A valine on an exposed β-strand sat at the centre of this site on 3-dehydroquinate dehydratase from Halorhodospira halophila, offering both its backbone and its side chain to an 84-residue minibinder. All structures and binding effects here came from computation, not experiment.

Target: MPKLLLLHGPNLNRLGTREPERYGRLTLQDIETRLRSICDAAGVQLCSAQSNHEGELIDRIHAAADEGVEFIVINPAALTHTSVGLRDALLAVALPFIEVHLSNVHAREAFRQHSYLSDIAEGVITGLGADGYDFAARAAIRRMGGQA

Starting binder: GLWEPIEIDLGIDENDTYDDMIEKIEKRIEEEKKKGNEILVQNLEILLRFAKYAKKNGIEPTRTIVIFEYEGEAKQLRLPRRKR

Predicted starting complex, target first:
Amino acid sequence: MPKLLLLHGPNLNRLGTREPERYGRLTLQDIETRLRSICDAAGVQLCSAQSNHEGELIDRIHAAADEGVEFIVINPAALTHTSVGLRDALLAVALPFIEVHLSNVHAREAFRQHSYLSDIAEGVITGLGADGYDFAARAAIRRMGGQA
Amino acid sequence: GLWEPIEIDLGIDENDTYDDMIEKIEKRIEEEKKKGNEILVQNLEILLRFAKYAKKNGIEPTRTIVIFEYEGEAKQLRLPRRKR
């Protein structure tokens, strides 16, 4: 059974209660439930993890390669703007991934204009709230050879 | 059925080299900057960074898609498959 990893970066454990006009009211559990339904219909196993710690996210990416994960959907949060380490982990395992952001983070502050992940990603999805995850999961499934 | 993003036409075709693709994206960025279309500019710049990375590393340009909200719709940008 093909495996898809859904990975959530810093502060996303507060999704649904912080800045709902910017990020919506759906929780990580709500998003994971939606994506599990999509994955189940396609015969894909969904794994997920969230961490506020860069090193834990890096470790999870390496473990994904050992576990036979075939695709990553990642919302790296602020780490997209700061983490060469996360970039290098994704390059090292050579797993395809799609980067998702709930809002258009690139439209606000100058330090949010640059991403260390977007040039090496198989997709970048911004500003669609939770629907961005649906697009990402379906794109990942199709690229894994599934129907979605 | 599920809704699909609306593709934005960049005028790039299968005969374009990486340099042709990069030039066309850069030209579109300048046009949209003059119009003040900040969201479109930012997403075009993501595509540009991928095109440059793909050129440097010999990666198929069809690999990357960019999907974003613009004017109330889900839009997408992508590069076509190269002939060579």

The binder's first strand paired with the target's strand, Ile65, Ile67 and Glu69 making backbone hydrogen bonds to target Glu122, Val124 and Thr126. Its second helix ran from target His106 to Asp119 and Ile120, while binder Trp3, Pro5 and Ala74 gathered around target Phe135. Throughout, mutations are in the binder, and residues numbered above 84 belong to the target.

Following Y53A, the complex was predicted to be less stable. Tyr53, on the second helix, had rested against Asp119 and Ile120, whereas alanine only grazed Asp119. Binder Thr64 also lost its contacts with Ala121 and Glu122. Phe50 picked up Ser118 and Val124, but apparently could not make up for the missing ring, and the starting design remained the incumbent.

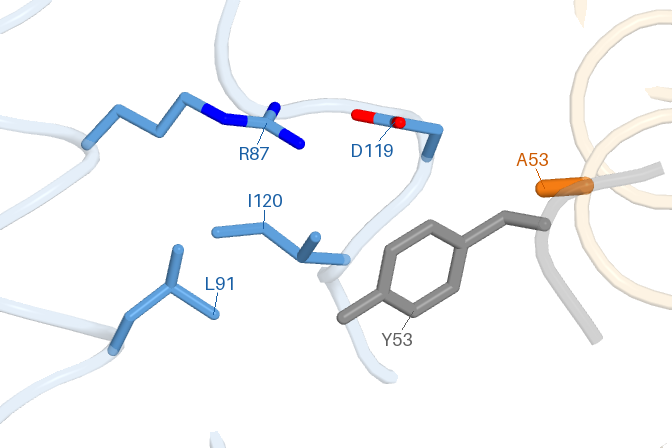
Y53A, with the old side chain in gray, the new one in orange, and target Arg87, Leu91, Asp119 and Ile120 in blue. In every panel, a dashed line is a polar contact in that particular model; the text counts only contacts that most of the models share.

With N43D and R49Y swapped in, the design ended up a far weaker binder in the prediction. On the second helix, Asn43 had only brushed Thr126, while Arg49 had lain against His114 and hydrogen-bonded to it and to the Ser115 backbone. The variant could not be placed reliably, and the cost of the new carboxylate could not be separated from that of replacing the arginine.

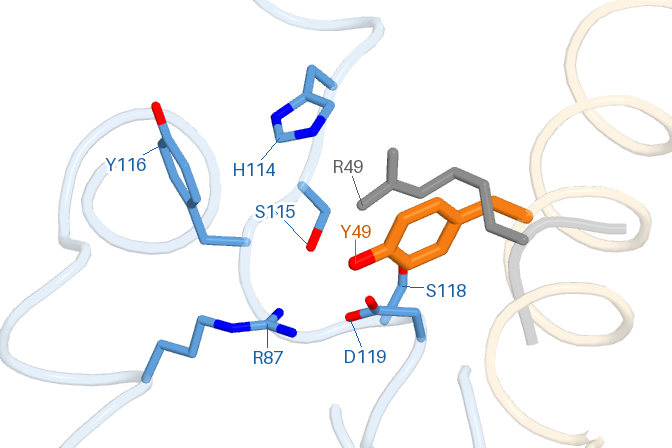
R49Y, superimposed on the incumbent's pose, near target His114, Ser115 and Asp119.

N43I alone made predicted binding far weaker, leaving no dependable model of the complex. The asparagine's marginal contact with Thr126 did not explain so large a loss. A β-branched side chain may have disturbed the helix or its seating within the binder.

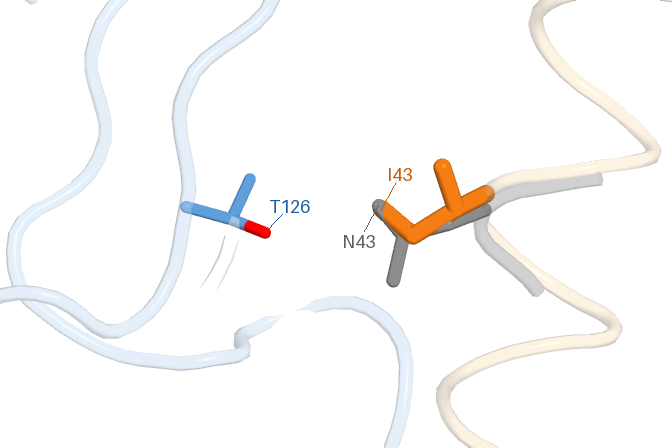
N43I, superimposed on the incumbent's pose, beside target Thr126.

Set against the incumbent, the variant carrying Y53W and A74F was expected to bind much more weakly. Both mutations enlarged residues already in contact, Tyr53 with Asp119 and Ile120, and Ala74, on the second strand, with Leu128 and Phe135. Crowding was plausible at either spot, but no trustworthy pose emerged to show where.

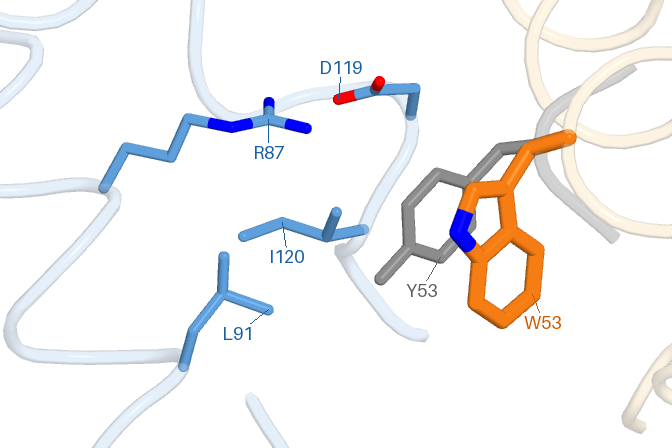
Y53W, overlaid on the incumbent's pose, with target Arg87, Leu91, Asp119 and Ile120.

My read on Q42H with R63H was a probable loss in computed affinity. Gln42, on the second helix, had leaned on His106 and hydrogen-bonded to the backbone of His106 and Ala107. Arg63, in the loop before the first strand, had formed a salt bridge with Glu122. Histidine, less flexible and mostly neutral, might have served poorly in either role, though the variant's placement was too uncertain to tell.

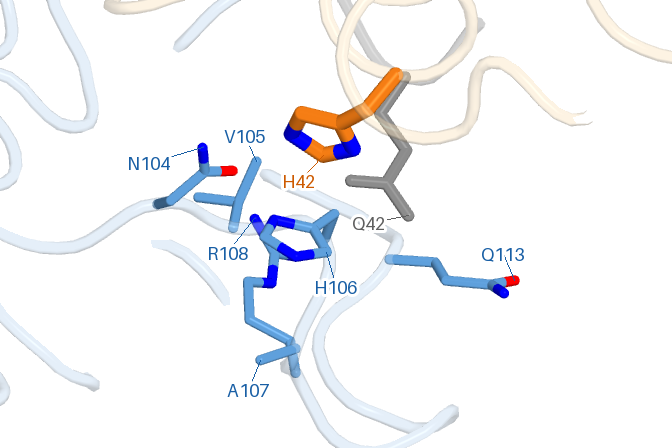
Q42H beside target Asn104, His106, Ala107 and Gln113.

Following F68Y, modelled binding was sharply reduced. Phe68 lay in the pairing strand, only skimming Thr126 and Leu128, yet one added hydroxyl left the binder without a convincing pose. Those contacts offered little explanation; perhaps the ring occupied a nonpolar space that could not accommodate a polar group.

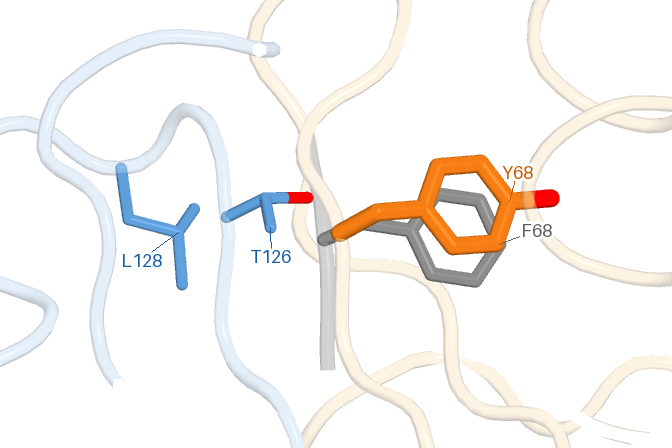
F68Y with target Thr126 and Leu128.

After V66F, the predicted complex was far less stable. Val66 sat between two of the strand-pairing residues and made only glancing contact with Val124. No reliable arrangement was found for the variant, but I suspect that a phenyl ring was too bulky to let the strands meet properly.

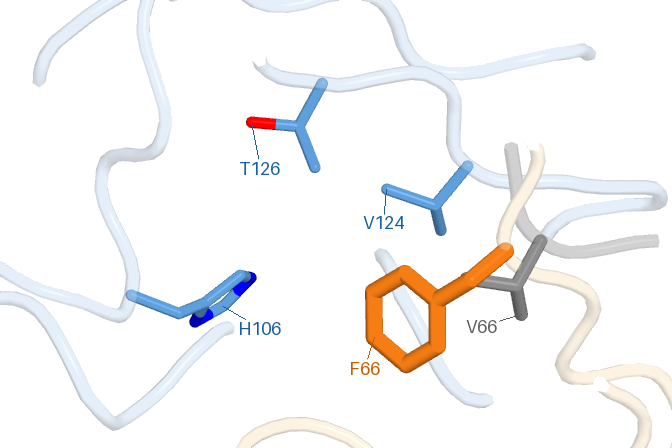
V66F near target His106, Val124 and Thr126.

Swapping in F50M gave a much stronger predicted binder. From the second helix, Phe50 had packed against Asp119 alone, whereas methionine reached Ser118, Asp119, Ala121, Gly123 and Val124. Its slender, flexible chain presumably followed the surface where the target's helix led into the strand better than a rigid ring could. The gain came although Gln42 and Thr64 lost their hydrogen bonds to the target's backbone, and this variant became the incumbent.

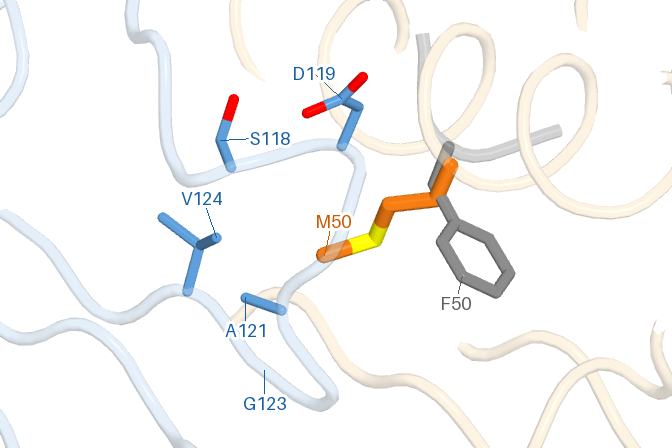
F50M among target Ser118, Asp119, Ala121, Gly123 and Val124.

Y53I with A74G made computed binding far weaker. The pair removed the ring covering Asp119 and Ile120 and the methyl group touching Leu128 and Phe135, and the binding geometry became uncertain. Lost packing at position 53 would fit the alanine result, but glycine could also have loosened the second strand.

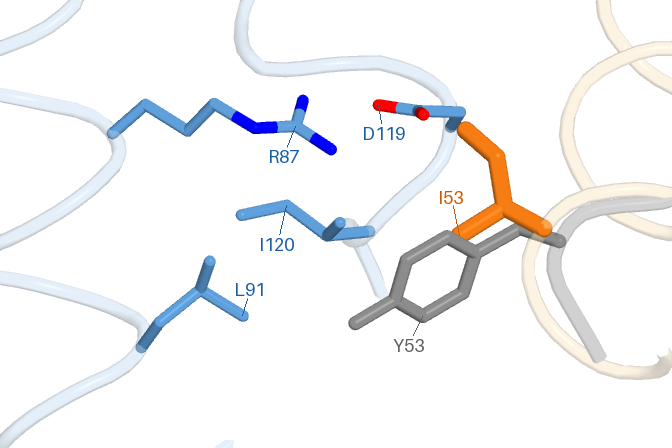
Y53I, overlaid on the incumbent's pose, with target Arg87, Leu91, Asp119 and Ile120.

Compared with the incumbent, the R49V and F68L variant was predicted to bind far more weakly. By this stage Arg49 only brushed Ser118 and Asp119, and Phe68 still hardly met Thr126 and Leu128. Such light contacts did not account for the loss, and the variant had no credible pose. Valine's low helix propensity or altered packing inside the binder might have contributed.

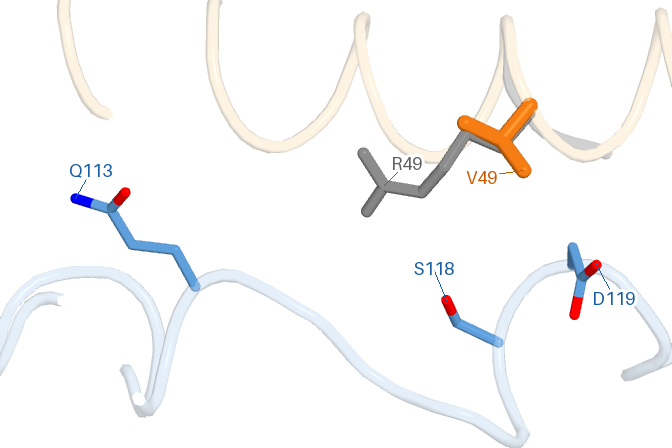
R49V, superimposed on the incumbent's pose, near target Gln113, Ser118 and Asp119.

I read M50L as a likely loss in modelled affinity. Leucine held on to Ser118 and Asp119 but gave up Ala121, Gly123 and Val124. Since phenylalanine had also fallen short here, hydrophobicity alone seemed insufficient, and the reach of an unbranched chain probably mattered. Met50 stayed.

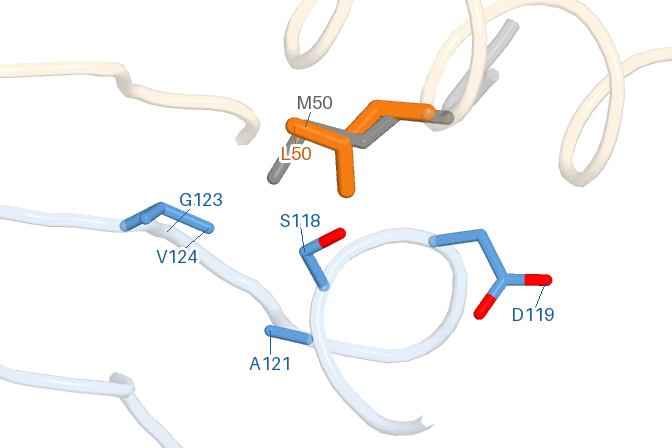
M50L among target Ser118, Asp119, Ala121, Gly123 and Val124.

Following A54R, predicted binding was enhanced. Ala54, a helical turn beyond Met50, had made no consistent contact with the target. Arginine hydrogen-bonded to the backbone of Asp119 and Ala121 and formed a salt bridge with Glu122. Carbonyls exposed at the end of a helix, with a carboxylate nearby, are natural partners for a guanidinium group, which probably explained the gain. The mutation was carried forward.

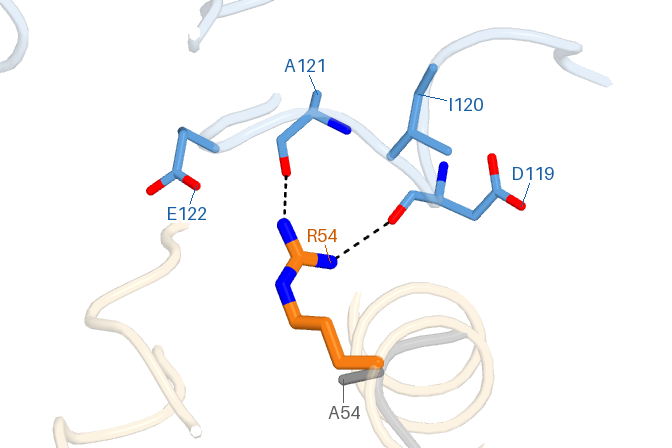
A54R with target Asp119, Ile120, Ala121 and Glu122.

After Q42K, the modelled complex was about equally stable. Lysine lay against His106 just as glutamine had. The incumbent's Gln42 no longer hydrogen-bonded to the target's backbone, so another long side chain could apparently supply what remained. Glutamine was retained.

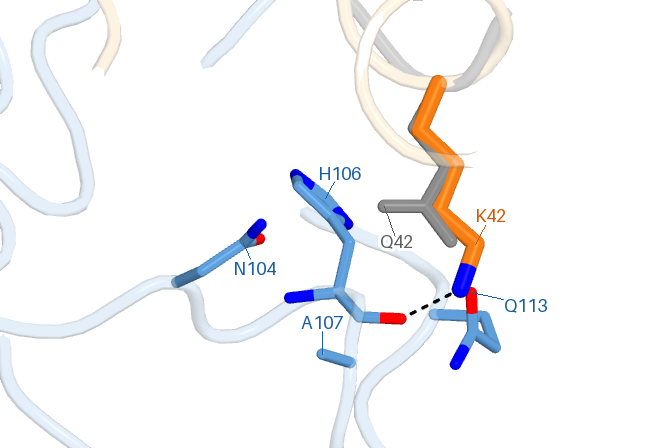
Q42K beside target Asn104, His106, Ala107 and Gln113.

With R63E and T64V swapped in, the design ended up a stronger binder by computation. In the incumbent, Arg63 had offered only a backbone hydrogen bond to Arg143. Glutamate kept that bond, packed against Arg143 and added a salt bridge to it. Val64, at the start of the first strand, rested on Glu122 as threonine had, while binder Glu69 lost contact with Gly127. The charge reversal was the more obvious explanation, but neither mutation was tested alone. Both entered the incumbent.

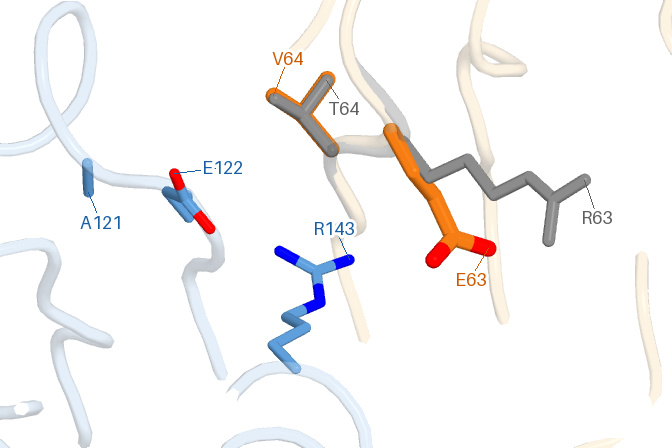
R63E and T64V with target Ala121, Glu122 and Arg143.

L2F with E63D made essentially no difference to predicted binding. Near the binder's N-terminus, Phe2 just reached Asp131, where leucine had made no lasting contact. Asp63 preserved the hydrogen bond and salt bridge to Arg143 but lost the packing. Target Glu122 traded its contact with Val64 for a hydrogen bond from Thr62 and the Arg54 salt bridge, which had lapsed in the incumbent. These changes may have cancelled out, and neither mutation was kept.

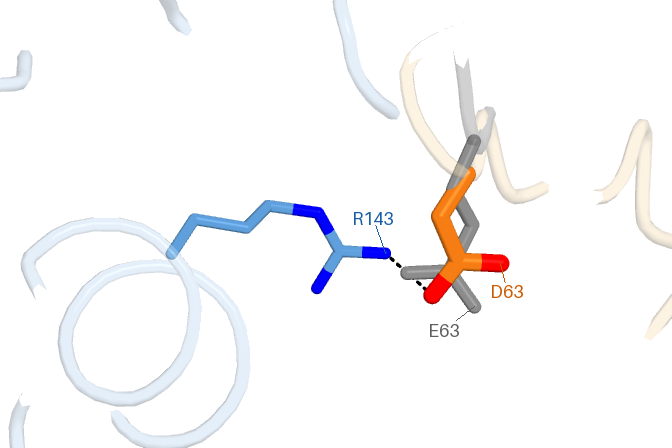
E63D beside target Arg143.

Side by side, the I46T variant and the incumbent were expected to bind about the same. Ile46, on the second helix, had spanned His106 and Val124, and the smaller threonine kept only Val124. Met50 slipped off Ala121 while Glu69 regained Gly127. A β-branched residue touching Val124 seemed to be enough, but with nothing gained, isoleucine stayed.

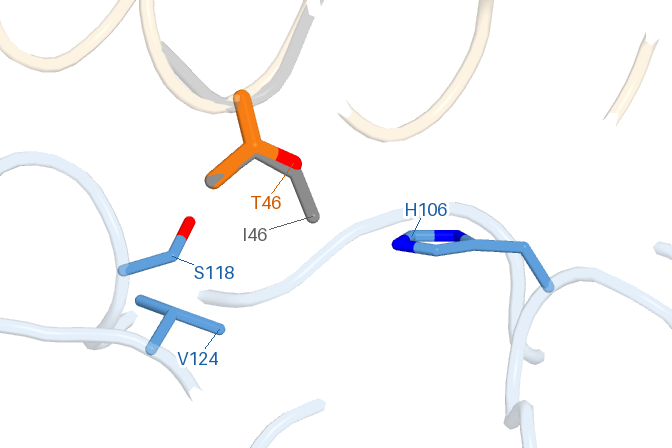
I46T with target His106, Ser118 and Val124.

The best design overall carried F50M, A54R, R63E and T64V. It was predicted to bind far better than the start, through a confidently modelled interface.

Final binder: GLWEPIEIDLGIDENDTYDDMIEKIEKRIEEEKKKGNEILVQNLEILLRMAKYRKKNGIEPTEVIVIFEYEGEAKQLRLPRRKR

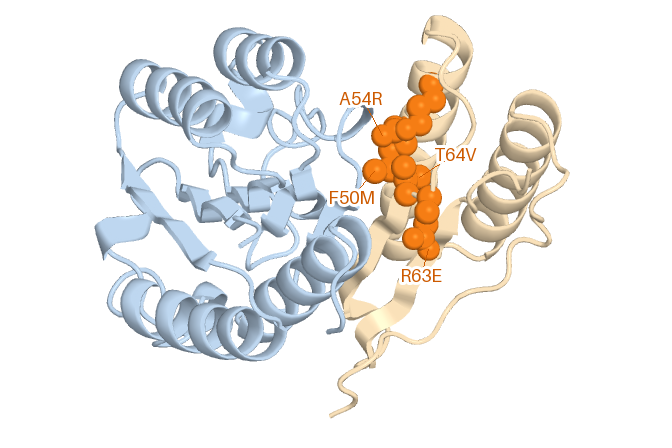
The final complex, with the target in pale blue, the binder in pale orange and the side chains that differ from the start as orange spheres.

For this target, the predictions favored a binder strand paired through positions 65, 67 and 69 with the backbone of Glu122, Val124 and Thr126. Beside it, nonpolar Pro5, Ile67 and Ala74 covered the patch formed by Ile125, Leu128 and Phe135. On the helix they favored a flexible methionine at 50 reaching toward Val124, a tyrosine at 53 over Asp119 and Ile120, and an arginine at 54 for the neighbouring backbone carbonyls. An acidic residue at 63 facing Arg143 did well in company with valine at 64, while lysine at 42 and threonine at 46 were tolerated.

The predictions argued against phenylalanine or leucine at 50, alanine at 53, isoleucine at 43, phenylalanine at 66 and tyrosine at 68. Replacing Arg49 or Ala74 also fared badly, though always alongside another mutation. Positions 43, 66 and 68 scarcely touched the target yet gave some of the largest predicted losses, so light contact was no sign that a residue was free to change.